# Antibody substitutions against a molybdopterin synthase sulfur carrier subunit

The target was the molybdopterin synthase sulfur carrier subunit from Candidatus Schekmanbacteria.

Target sequence: MKVQVHLFANLVKYAPEGRNPFSVKLKPGACVKDLIRHLGIPPEQGKIILVNGRHSNEDTALSEGDEVVFMTLVEGG

Starting antibody Fv, numbered sequentially along each chain: VH: EVQLQESGPSLVKPSQTLSLTCSVTGDSVTSGRRNWIRKFPGNKLEYMGYINQSGVAIYNPSLESRISITRDTSKNQYYLQLNSVTTEDTATYFCARLETDTQVMYWGQGTTLTVSS VL: QAVVTQESALTTSPGETVTLTCRSSTGGGLIILGANWVQEKPDHLFTGLIGGTSNRVPGVPARFSGSLIGDKAALTITGAQTEDEAIYFCALDILTLFVFGGGTKLTVL

All structures and binding effects described here came from computation, and none was measured.

## 1. Light-chain leucine 95 to isoleucine

The takeaway for light-chain leucine 95 to isoleucine was that predicted binding deteriorated sharply. In the starting design, which served as the first baseline, this CDR-L3 leucine rested against target Phe8. The variant had no reliable placement on the target. Isoleucine is similarly hydrophobic but branches nearer the backbone, and the contacts did not explain why so small a change mattered here. Leu95 stayed.

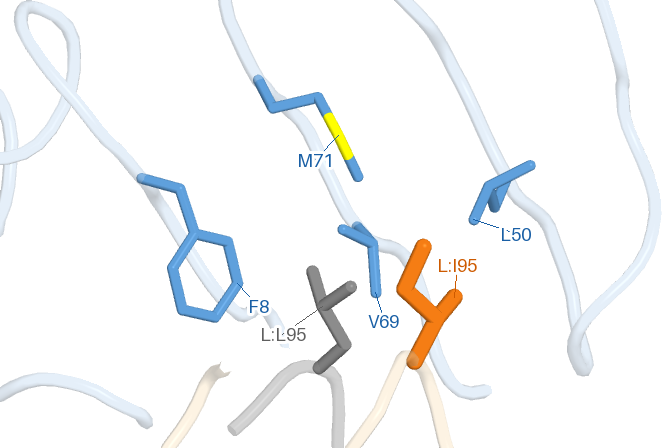
Light-chain leucine 95 to isoleucine near target Phe8, Leu50, Val69 and Met71, with the old side chain gray, the new one orange and target residues blue. Dashes in these pictures mark polar contacts in a single prediction; only those that persist from model to model count as bonds in the text.

## 2. Heavy-chain valine 56 to aspartate

There was reason to expect that heavy-chain valine 56 to aspartate would make binding much weaker. Val56, in CDR-H2, had lain against target Asn52, whereas the variant could not be positioned with confidence. A carboxylate is costly to shield from water, so charge may have been unwelcome at this nonpolar contact. Valine was retained.

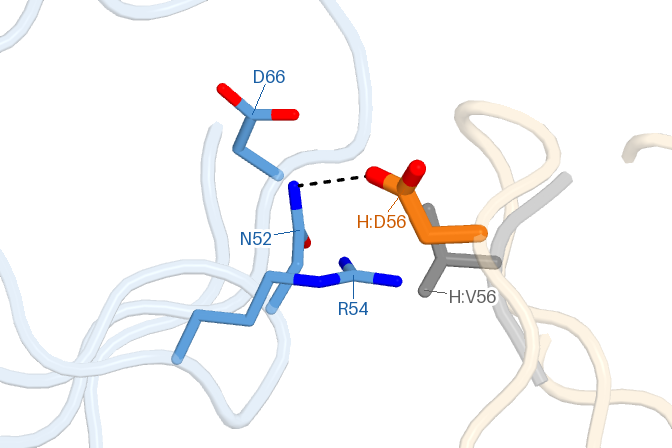
Heavy-chain valine 56 to aspartate, with target Asn52, Arg54 and Asp66.

## 3. Heavy-chain aspartate 101 to threonine

After heavy-chain aspartate 101 to threonine, predicted affinity was far lower. This CDR-H3 aspartate had only grazed target Lys2 and Ser23, yet its replacement left the binding arrangement uncertain. Its charge may have helped near the lysine, but such faint contacts did not account for the size of the loss. The baseline stood.

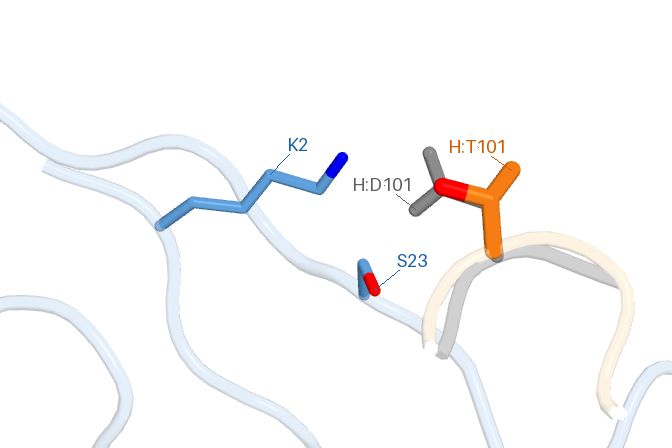
Heavy-chain aspartate 101 to threonine, overlaid on the earlier pose beside target Lys2 and Ser23.

## 4. Heavy-chain positions 50 and 101, light-chain position 95

If heavy-chain tyrosine 50 to arginine, heavy-chain aspartate 101 to isoleucine and light-chain leucine 95 to methionine were introduced together, binding was predicted to weaken.

Heavy-chain Tyr50, in CDR-H2, had both hydrogen-bonded to target Glu67 and leaned on it; arginine formed a salt bridge instead. The antibody shifted, with heavy-chain Ile101 skimming target Pro21 and light-chain Met95 meeting target Met71 in place of Phe8. Heavy-chain Arg33 gained packing against Glu67, while heavy-chain Gln103 left Pro21. A new charge pair thus did not guarantee a better design, and the set was dropped.

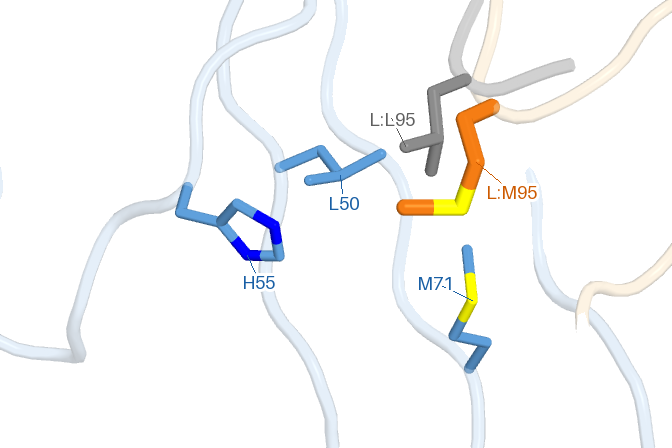
Light-chain leucine 95 to methionine near target Leu50, His55 and Met71, with the old binder overlaid on the new pose.

## 5. Heavy-chain positions 50 and 54, light-chain position 94

Heavy-chain tyrosine 50 to leucine, heavy-chain serine 54 to leucine and light-chain isoleucine 94 to valine were expected to render the antibody far less potent at binding.

No dependable complex emerged. Leucine side chains could supply neither the hydrogen bond from heavy-chain Tyr50 to target Glu67 nor that from heavy-chain Ser54 to target Asp66. Light-chain Ile94 had made no consistent contact, so the lost hydroxyls were plausible causes, though neither was tested alone. The baseline was unchanged.

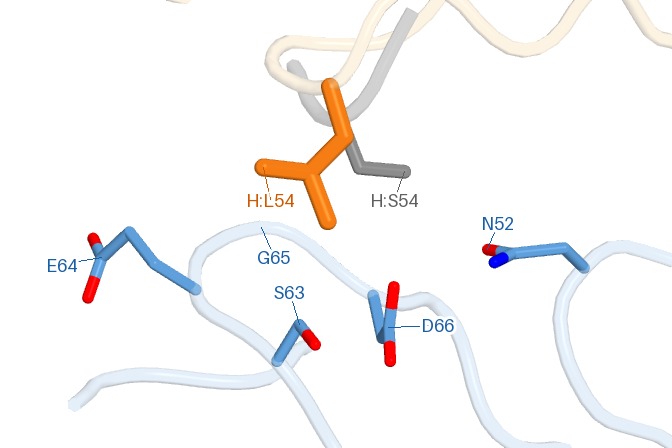
Heavy-chain serine 54 to leucine, overlaid on the earlier pose near target Asn52 and Ser63 through Asp66.

## 6. Heavy-chain position 33, light-chain positions 93 and 95

Heavy-chain arginine 33 to tyrosine, light-chain aspartate 93 to lysine and light-chain leucine 95 to isoleucine, compared with the baseline, were predicted to enhance affinity greatly.

In CDR-H1, Arg33 had formed a salt bridge with target Glu67. Tyrosine instead laid its ring against Glu67 and hydrogen-bonded to target Gln4. Light-chain Asp93 had brushed target His6 and Phe8, and lysine brushed only His6. Light-chain Ile95 kept the Phe8 contact and added target Val69 and Met71, covering more of a hydrophobic patch. Heavy-chain Ser54 gained a backbone hydrogen bond with target Gly65 and packing against Asp66, while light-chain Thr96 lost His6.

Because Ile95 alone had fared badly, its effect apparently depended on the accompanying substitutions. No one of them could take the credit, and all three entered the new baseline.

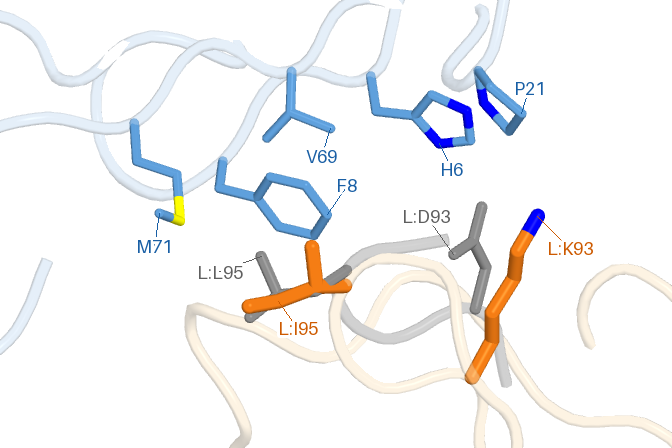
Light-chain leucine 95 to isoleucine and aspartate 93 to lysine, with target His6, Phe8, Pro21, Val69 and Met71.

## 7. Light-chain threonine 96 to serine

For light-chain threonine 96 to serine, the takeaway was that modelled binding deteriorated. Thr96, in CDR-L3, had sat against target Glu67. Serine hydrogen-bonded to Glu67 and the target Gly53 backbone, but the antibody moved. Heavy-chain Tyr33, Ser54 and Asp101 found new hydrogen bonds, while Tyr33 lost its earlier hold on Gln4 and Glu67, and heavy-chain Tyr50 lost its bond to Glu67. Threonine's methyl group may have helped seat both tyrosines. Thr96 was kept.

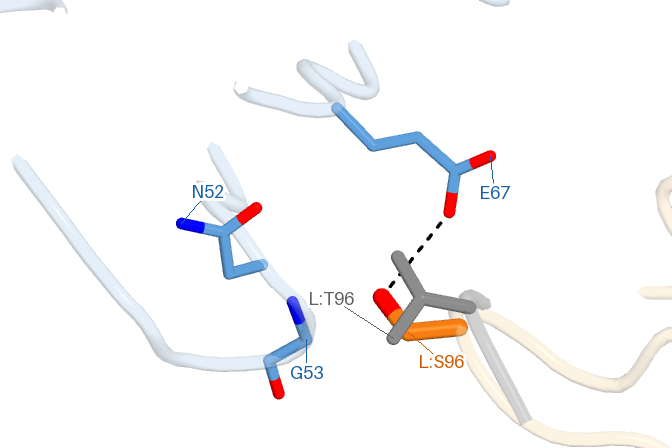
Light-chain threonine 96 to serine near target Asn52, Gly53 and Glu67, with the old binder overlaid on the new pose.

## 8. Heavy-chain positions 50 and 54, light-chain position 95

There were grounds to expect that heavy-chain tyrosine 50 to tryptophan, heavy-chain serine 54 to glutamine and light-chain isoleucine 95 to phenylalanine would make binding much weaker.

The prediction gave no trustworthy arrangement. Each substitution enlarged a residue already in contact: heavy-chain Tyr50 at target Glu67, heavy-chain Ser54 at Gly65 and Asp66, and light-chain Ile95 at the Phe8 patch. Crowding was a reasonable inference, although its source could not be located. None was carried forward.

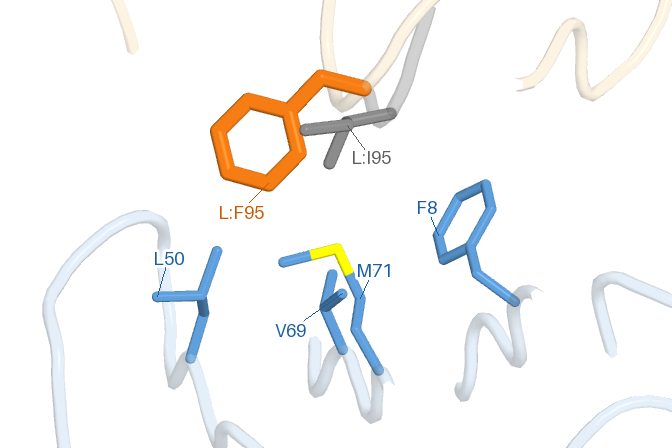
Light-chain isoleucine 95 to phenylalanine, overlaid on the earlier pose near target Phe8, Leu50, Val69 and Met71.

## 9. Heavy-chain positions 50 and 54, light-chain position 30

After heavy-chain tyrosine 50 to serine, heavy-chain serine 54 to asparagine and light-chain leucine 30 to tyrosine, computed affinity was far lower.

Again the antibody lacked a credible position. Heavy-chain Ser50 offered a hydroxyl without the reach or ring that tyrosine had brought to target Glu67, and Asn54 added bulk beside target Gly65 and Asp66. Light-chain Leu30, in CDR-L1, had touched target Gly76 and shared a backbone hydrogen bond with Ala9. Any of these changes could have mattered, and all were discarded.

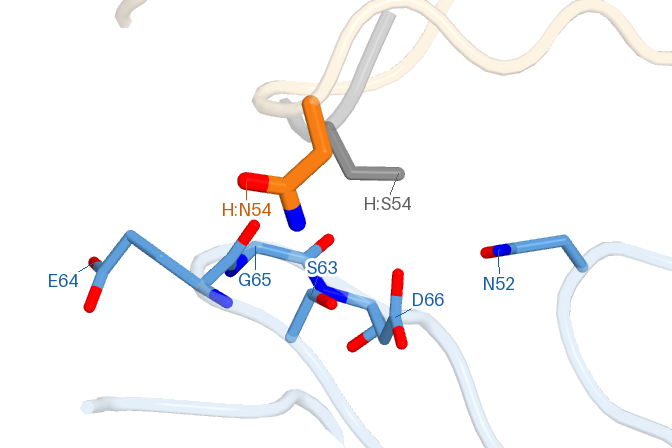
Heavy-chain serine 54 to asparagine, overlaid on the earlier pose near target Asn52 and Ser63 through Asp66.

## 10. Heavy-chain valine 56 to alanine

If heavy-chain valine 56 to alanine was introduced, binding was predicted to stay about the same. Alanine still reached target Asn52, so valine's extra carbons appeared dispensable. This suggested that the trouble with aspartate had been its charge or shape, since simply removing valine cost little. The baseline kept Val56.

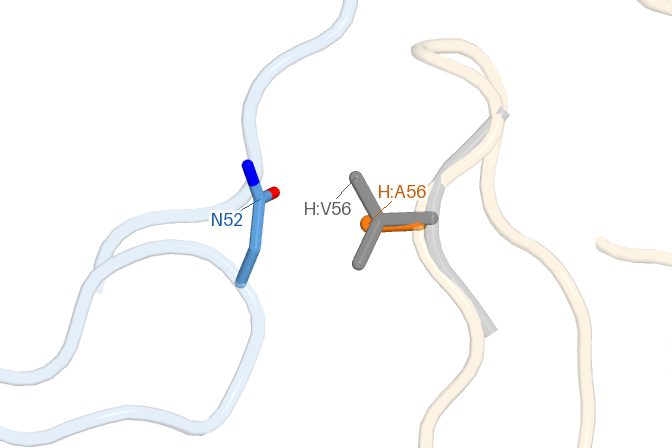
Heavy-chain valine 56 to alanine beside target Asn52.

## 11. Light-chain isoleucine 31 to leucine

Light-chain isoleucine 31 to leucine was expected to render the antibody more potent at binding. In CDR-L1, isoleucine had lightly touched target Phe8, and leucine lightly touched Met71 as well. Light-chain Thr96 regained target His6, while heavy-chain Ser54 lost packing against Asp66. Moving the branch outward may have suited the edge of the hydrophobic patch, though these marginal contacts explained the gain only partly. Leu31 joined the baseline.

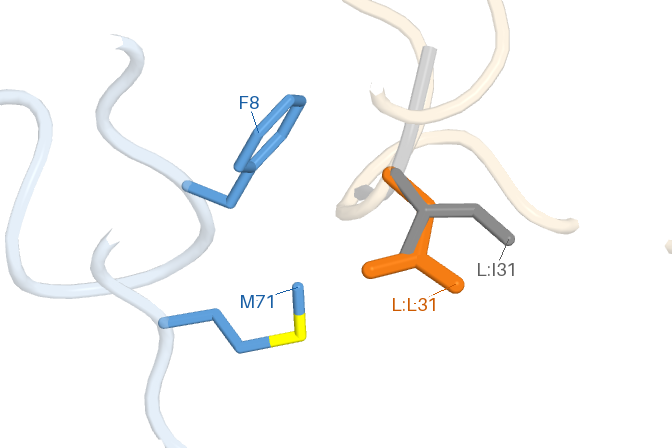
Light-chain isoleucine 31 to leucine, with target Phe8 and Met71.

## 12. Heavy-chain asparagine 52 to tyrosine

Heavy-chain asparagine 52 to tyrosine, compared with the baseline, was predicted to reduce affinity severely. This CDR-H2 asparagine had hydrogen-bonded to the target's own Asn52. With tyrosine, no convincing complex formed. A large ring probably could not reproduce the geometry of the short amide, so asparagine remained.

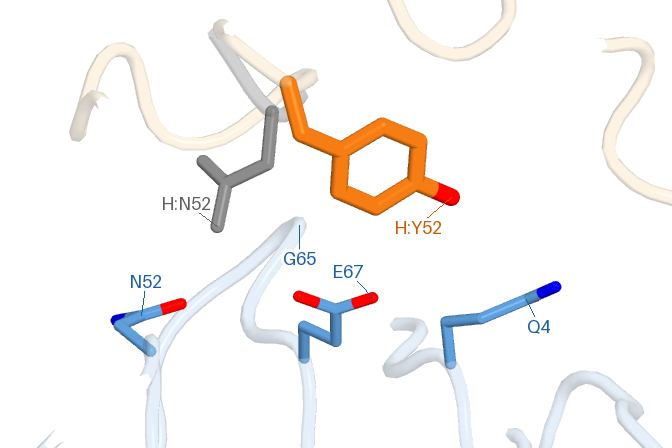
Heavy-chain asparagine 52 to tyrosine, with target Gln4, Asn52, Gly65 and Glu67.

## 13. Heavy-chain positions 54 and 58, light-chain position 96

The takeaway for heavy-chain serine 54 to glycine, heavy-chain isoleucine 58 to phenylalanine and light-chain threonine 96 to serine was that predicted binding deteriorated.

Heavy-chain Gly54 made a backbone hydrogen bond with target Gly65 but gave up serine's bond to Asp66. Heavy-chain Phe58 extended isoleucine's contact with target Asn52 to Gly53. Light-chain Ser96 only skimmed Glu67, where threonine had pressed against both it and His6. Heavy-chain Tyr33 lost its bond to Gln4, heavy-chain Tyr50 its packing against Glu67, and light-chain Leu33 its contact with Asn20. The disturbed tyrosines echoed design 7, making Ser96 a suspect without clearing the other substitutions. The baseline held.

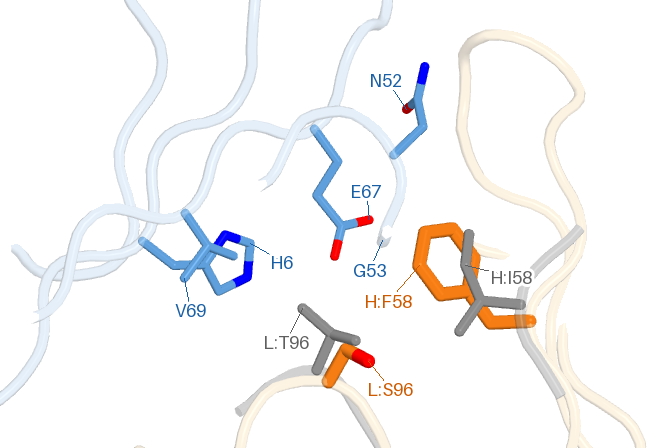
Heavy-chain isoleucine 58 to phenylalanine and light-chain threonine 96 to serine, with target His6, Asn52, Gly53, Glu67 and Val69.

## 14. Light-chain leucine 33 to methionine

There was reason to expect that light-chain leucine 33 to methionine would make binding stronger. Both side chains at this CDR-L1 position nestled against target His6, Phe8, Asn20 and Pro21, so the contacts alone did not explain the gain. Flexible, unbranched methionine may have fitted more closely among the rings. This became the baseline.

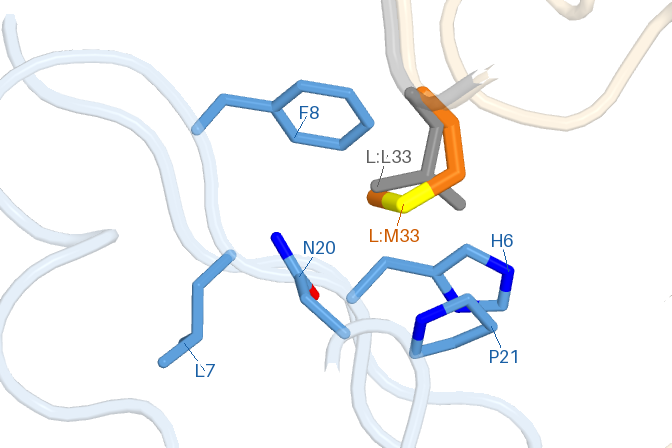
Light-chain leucine 33 to methionine, with target His6, Leu7, Phe8, Asn20 and Pro21.

## 15. Light-chain isoleucine 95 to methionine

After light-chain isoleucine 95 to methionine, predicted affinity was essentially the same. Methionine preserved the contact with target Phe8 and exchanged Val69 for Met71, while light-chain Leu31 settled against Phe8. In this background, the patch seemed to accept either hydrophobic shape. Ile95 stayed.

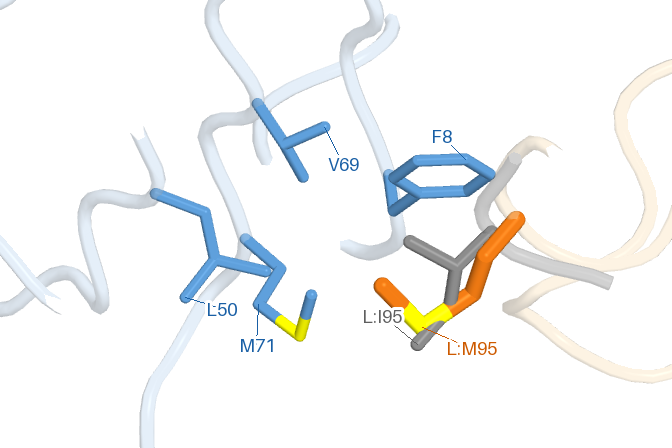
Light-chain isoleucine 95 to methionine, with target Phe8, Leu50, Val69 and Met71.

## 16. Light-chain leucine 30 to aspartate

If light-chain leucine 30 to aspartate was introduced, binding was predicted to weaken greatly. Leucine had rested on target Ala9, whereas aspartate found no lasting partner. The hydrogen bonds from heavy-chain Tyr33 to target Gln4 and from light-chain Lys93 to target His6 also disappeared. Losing a nonpolar support may have loosened the wider interface. Leu30 was retained.

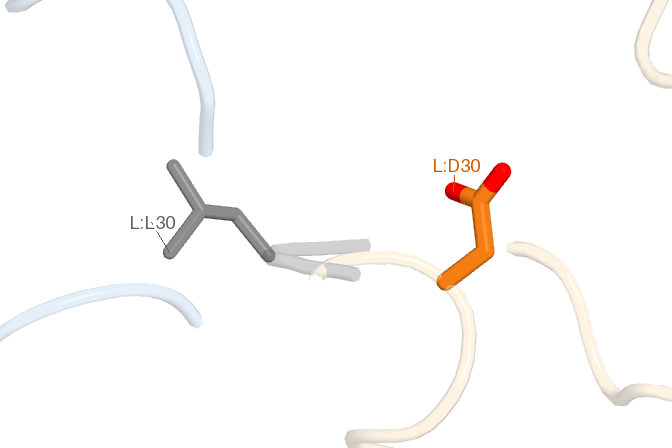
Light-chain leucine 30 to aspartate, with the old binder overlaid on the new pose and no target residue near enough to draw.

## 17. Heavy-chain position 56, light-chain positions 32 and 95

Heavy-chain valine 56 to methionine, light-chain isoleucine 32 to lysine and light-chain isoleucine 95 to threonine were expected to render the antibody far less potent at binding.

Heavy-chain Met56 still met target Asn52, but the antibody shifted. Light-chain Lys32 lay against target Val12, where isoleucine had grazed Phe8, and light-chain Thr95 left Phe8 and Val69 for Leu50. Heavy-chain Asn52 traded its bond to target Asn52 for bonds to Glu67 and the Gly65 backbone, and heavy-chain Ile58 reached Glu67. Heavy-chain Tyr33 lost Gln4, and Ser54 lost Gly65. Added polarity near the Phe8 patch may have displaced the light chain, though no substitution was isolated. The set was dropped.

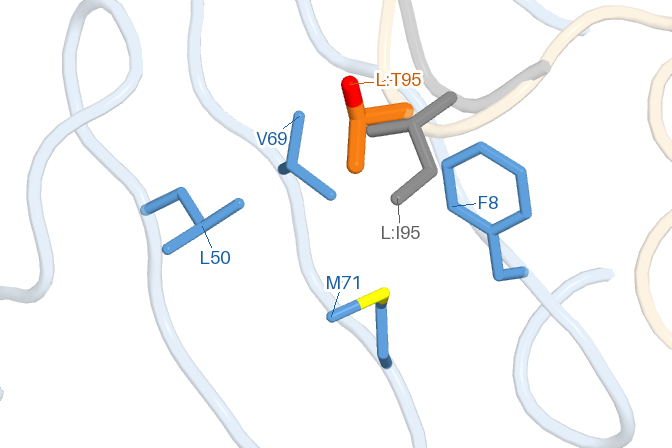
Light-chain isoleucine 95 to threonine, with target Phe8, Leu50, Val69 and Met71.

## The best design and the target's preferences

Design 14 was the best overall, with a confidently modelled interface and much stronger predicted binding than the start. It carried heavy-chain Tyr33 and light-chain Leu31, Met33, Lys93 and Ile95.

Final sequence: VH: EVQLQESGPSLVKPSQTLSLTCSVTGDSVTSGYRNWIRKFPGNKLEYMGYINQSGVAIYNPSLESRISITRDTSKNQYYLQLNSVTTEDTATYFCARLETDTQVMYWGQGTTLTVSS VL: QAVVTQESALTTSPGETVTLTCRSSTGGGLLIMGANWVQEKPDHLFTGLIGGTSNRVPGVPARFSGSLIGDKAALTITGAQTEDEAIYFCALKIITLFVFGGGTKLTVL

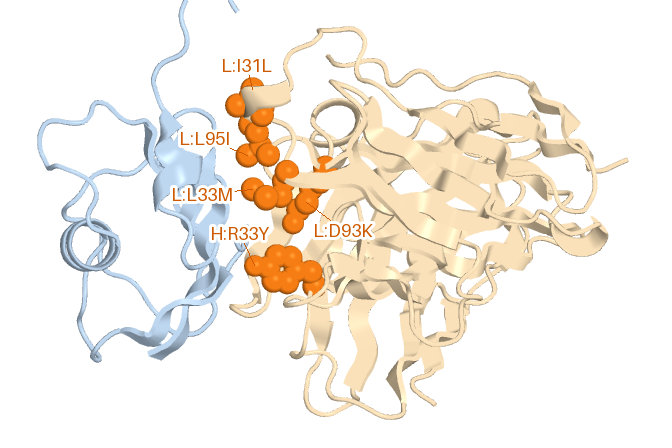
The whole final complex, with the target pale blue, the binder pale orange and side chains that differ from the start as orange spheres.

On the light chain, the predictions favored medium-sized hydrophobic residues around target Phe8: Met33 against His6, Phe8, Asn20 and Pro21, Leu31 at the edge, and Leu30 on Ala9. Position 95 accepted isoleucine or methionine once the surrounding substitutions were present. Lys93 hydrogen-bonded to target His6, and Thr96 bridged His6 and Glu67.

On the heavy chain, they favored Tyr33 and Tyr50, each offering target Glu67 a ring and a hydroxyl, with Tyr33 also bonding to Gln4. Small polar Asn52 and Ser54 served target Asn52 and Asp66, and valine or alanine sufficed at position 56. Gln53, Ile58, Thr100 and Gln103 completed the interface at target Gly65, Asn52, Gln4 and Pro21, respectively.

The predictions disfavored aspartate at heavy-chain 56 or light-chain 30, tyrosine at heavy-chain 52, threonine at heavy-chain 101 and serine at light-chain 96. Every design replacing heavy-chain Tyr50 or Ser54 also fared worse, though always alongside other substitutions. Overall, they favored close hydrophobic fit around Phe8 with both tyrosines seated at Glu67, and new polar bonds did not compensate when that arrangement shifted.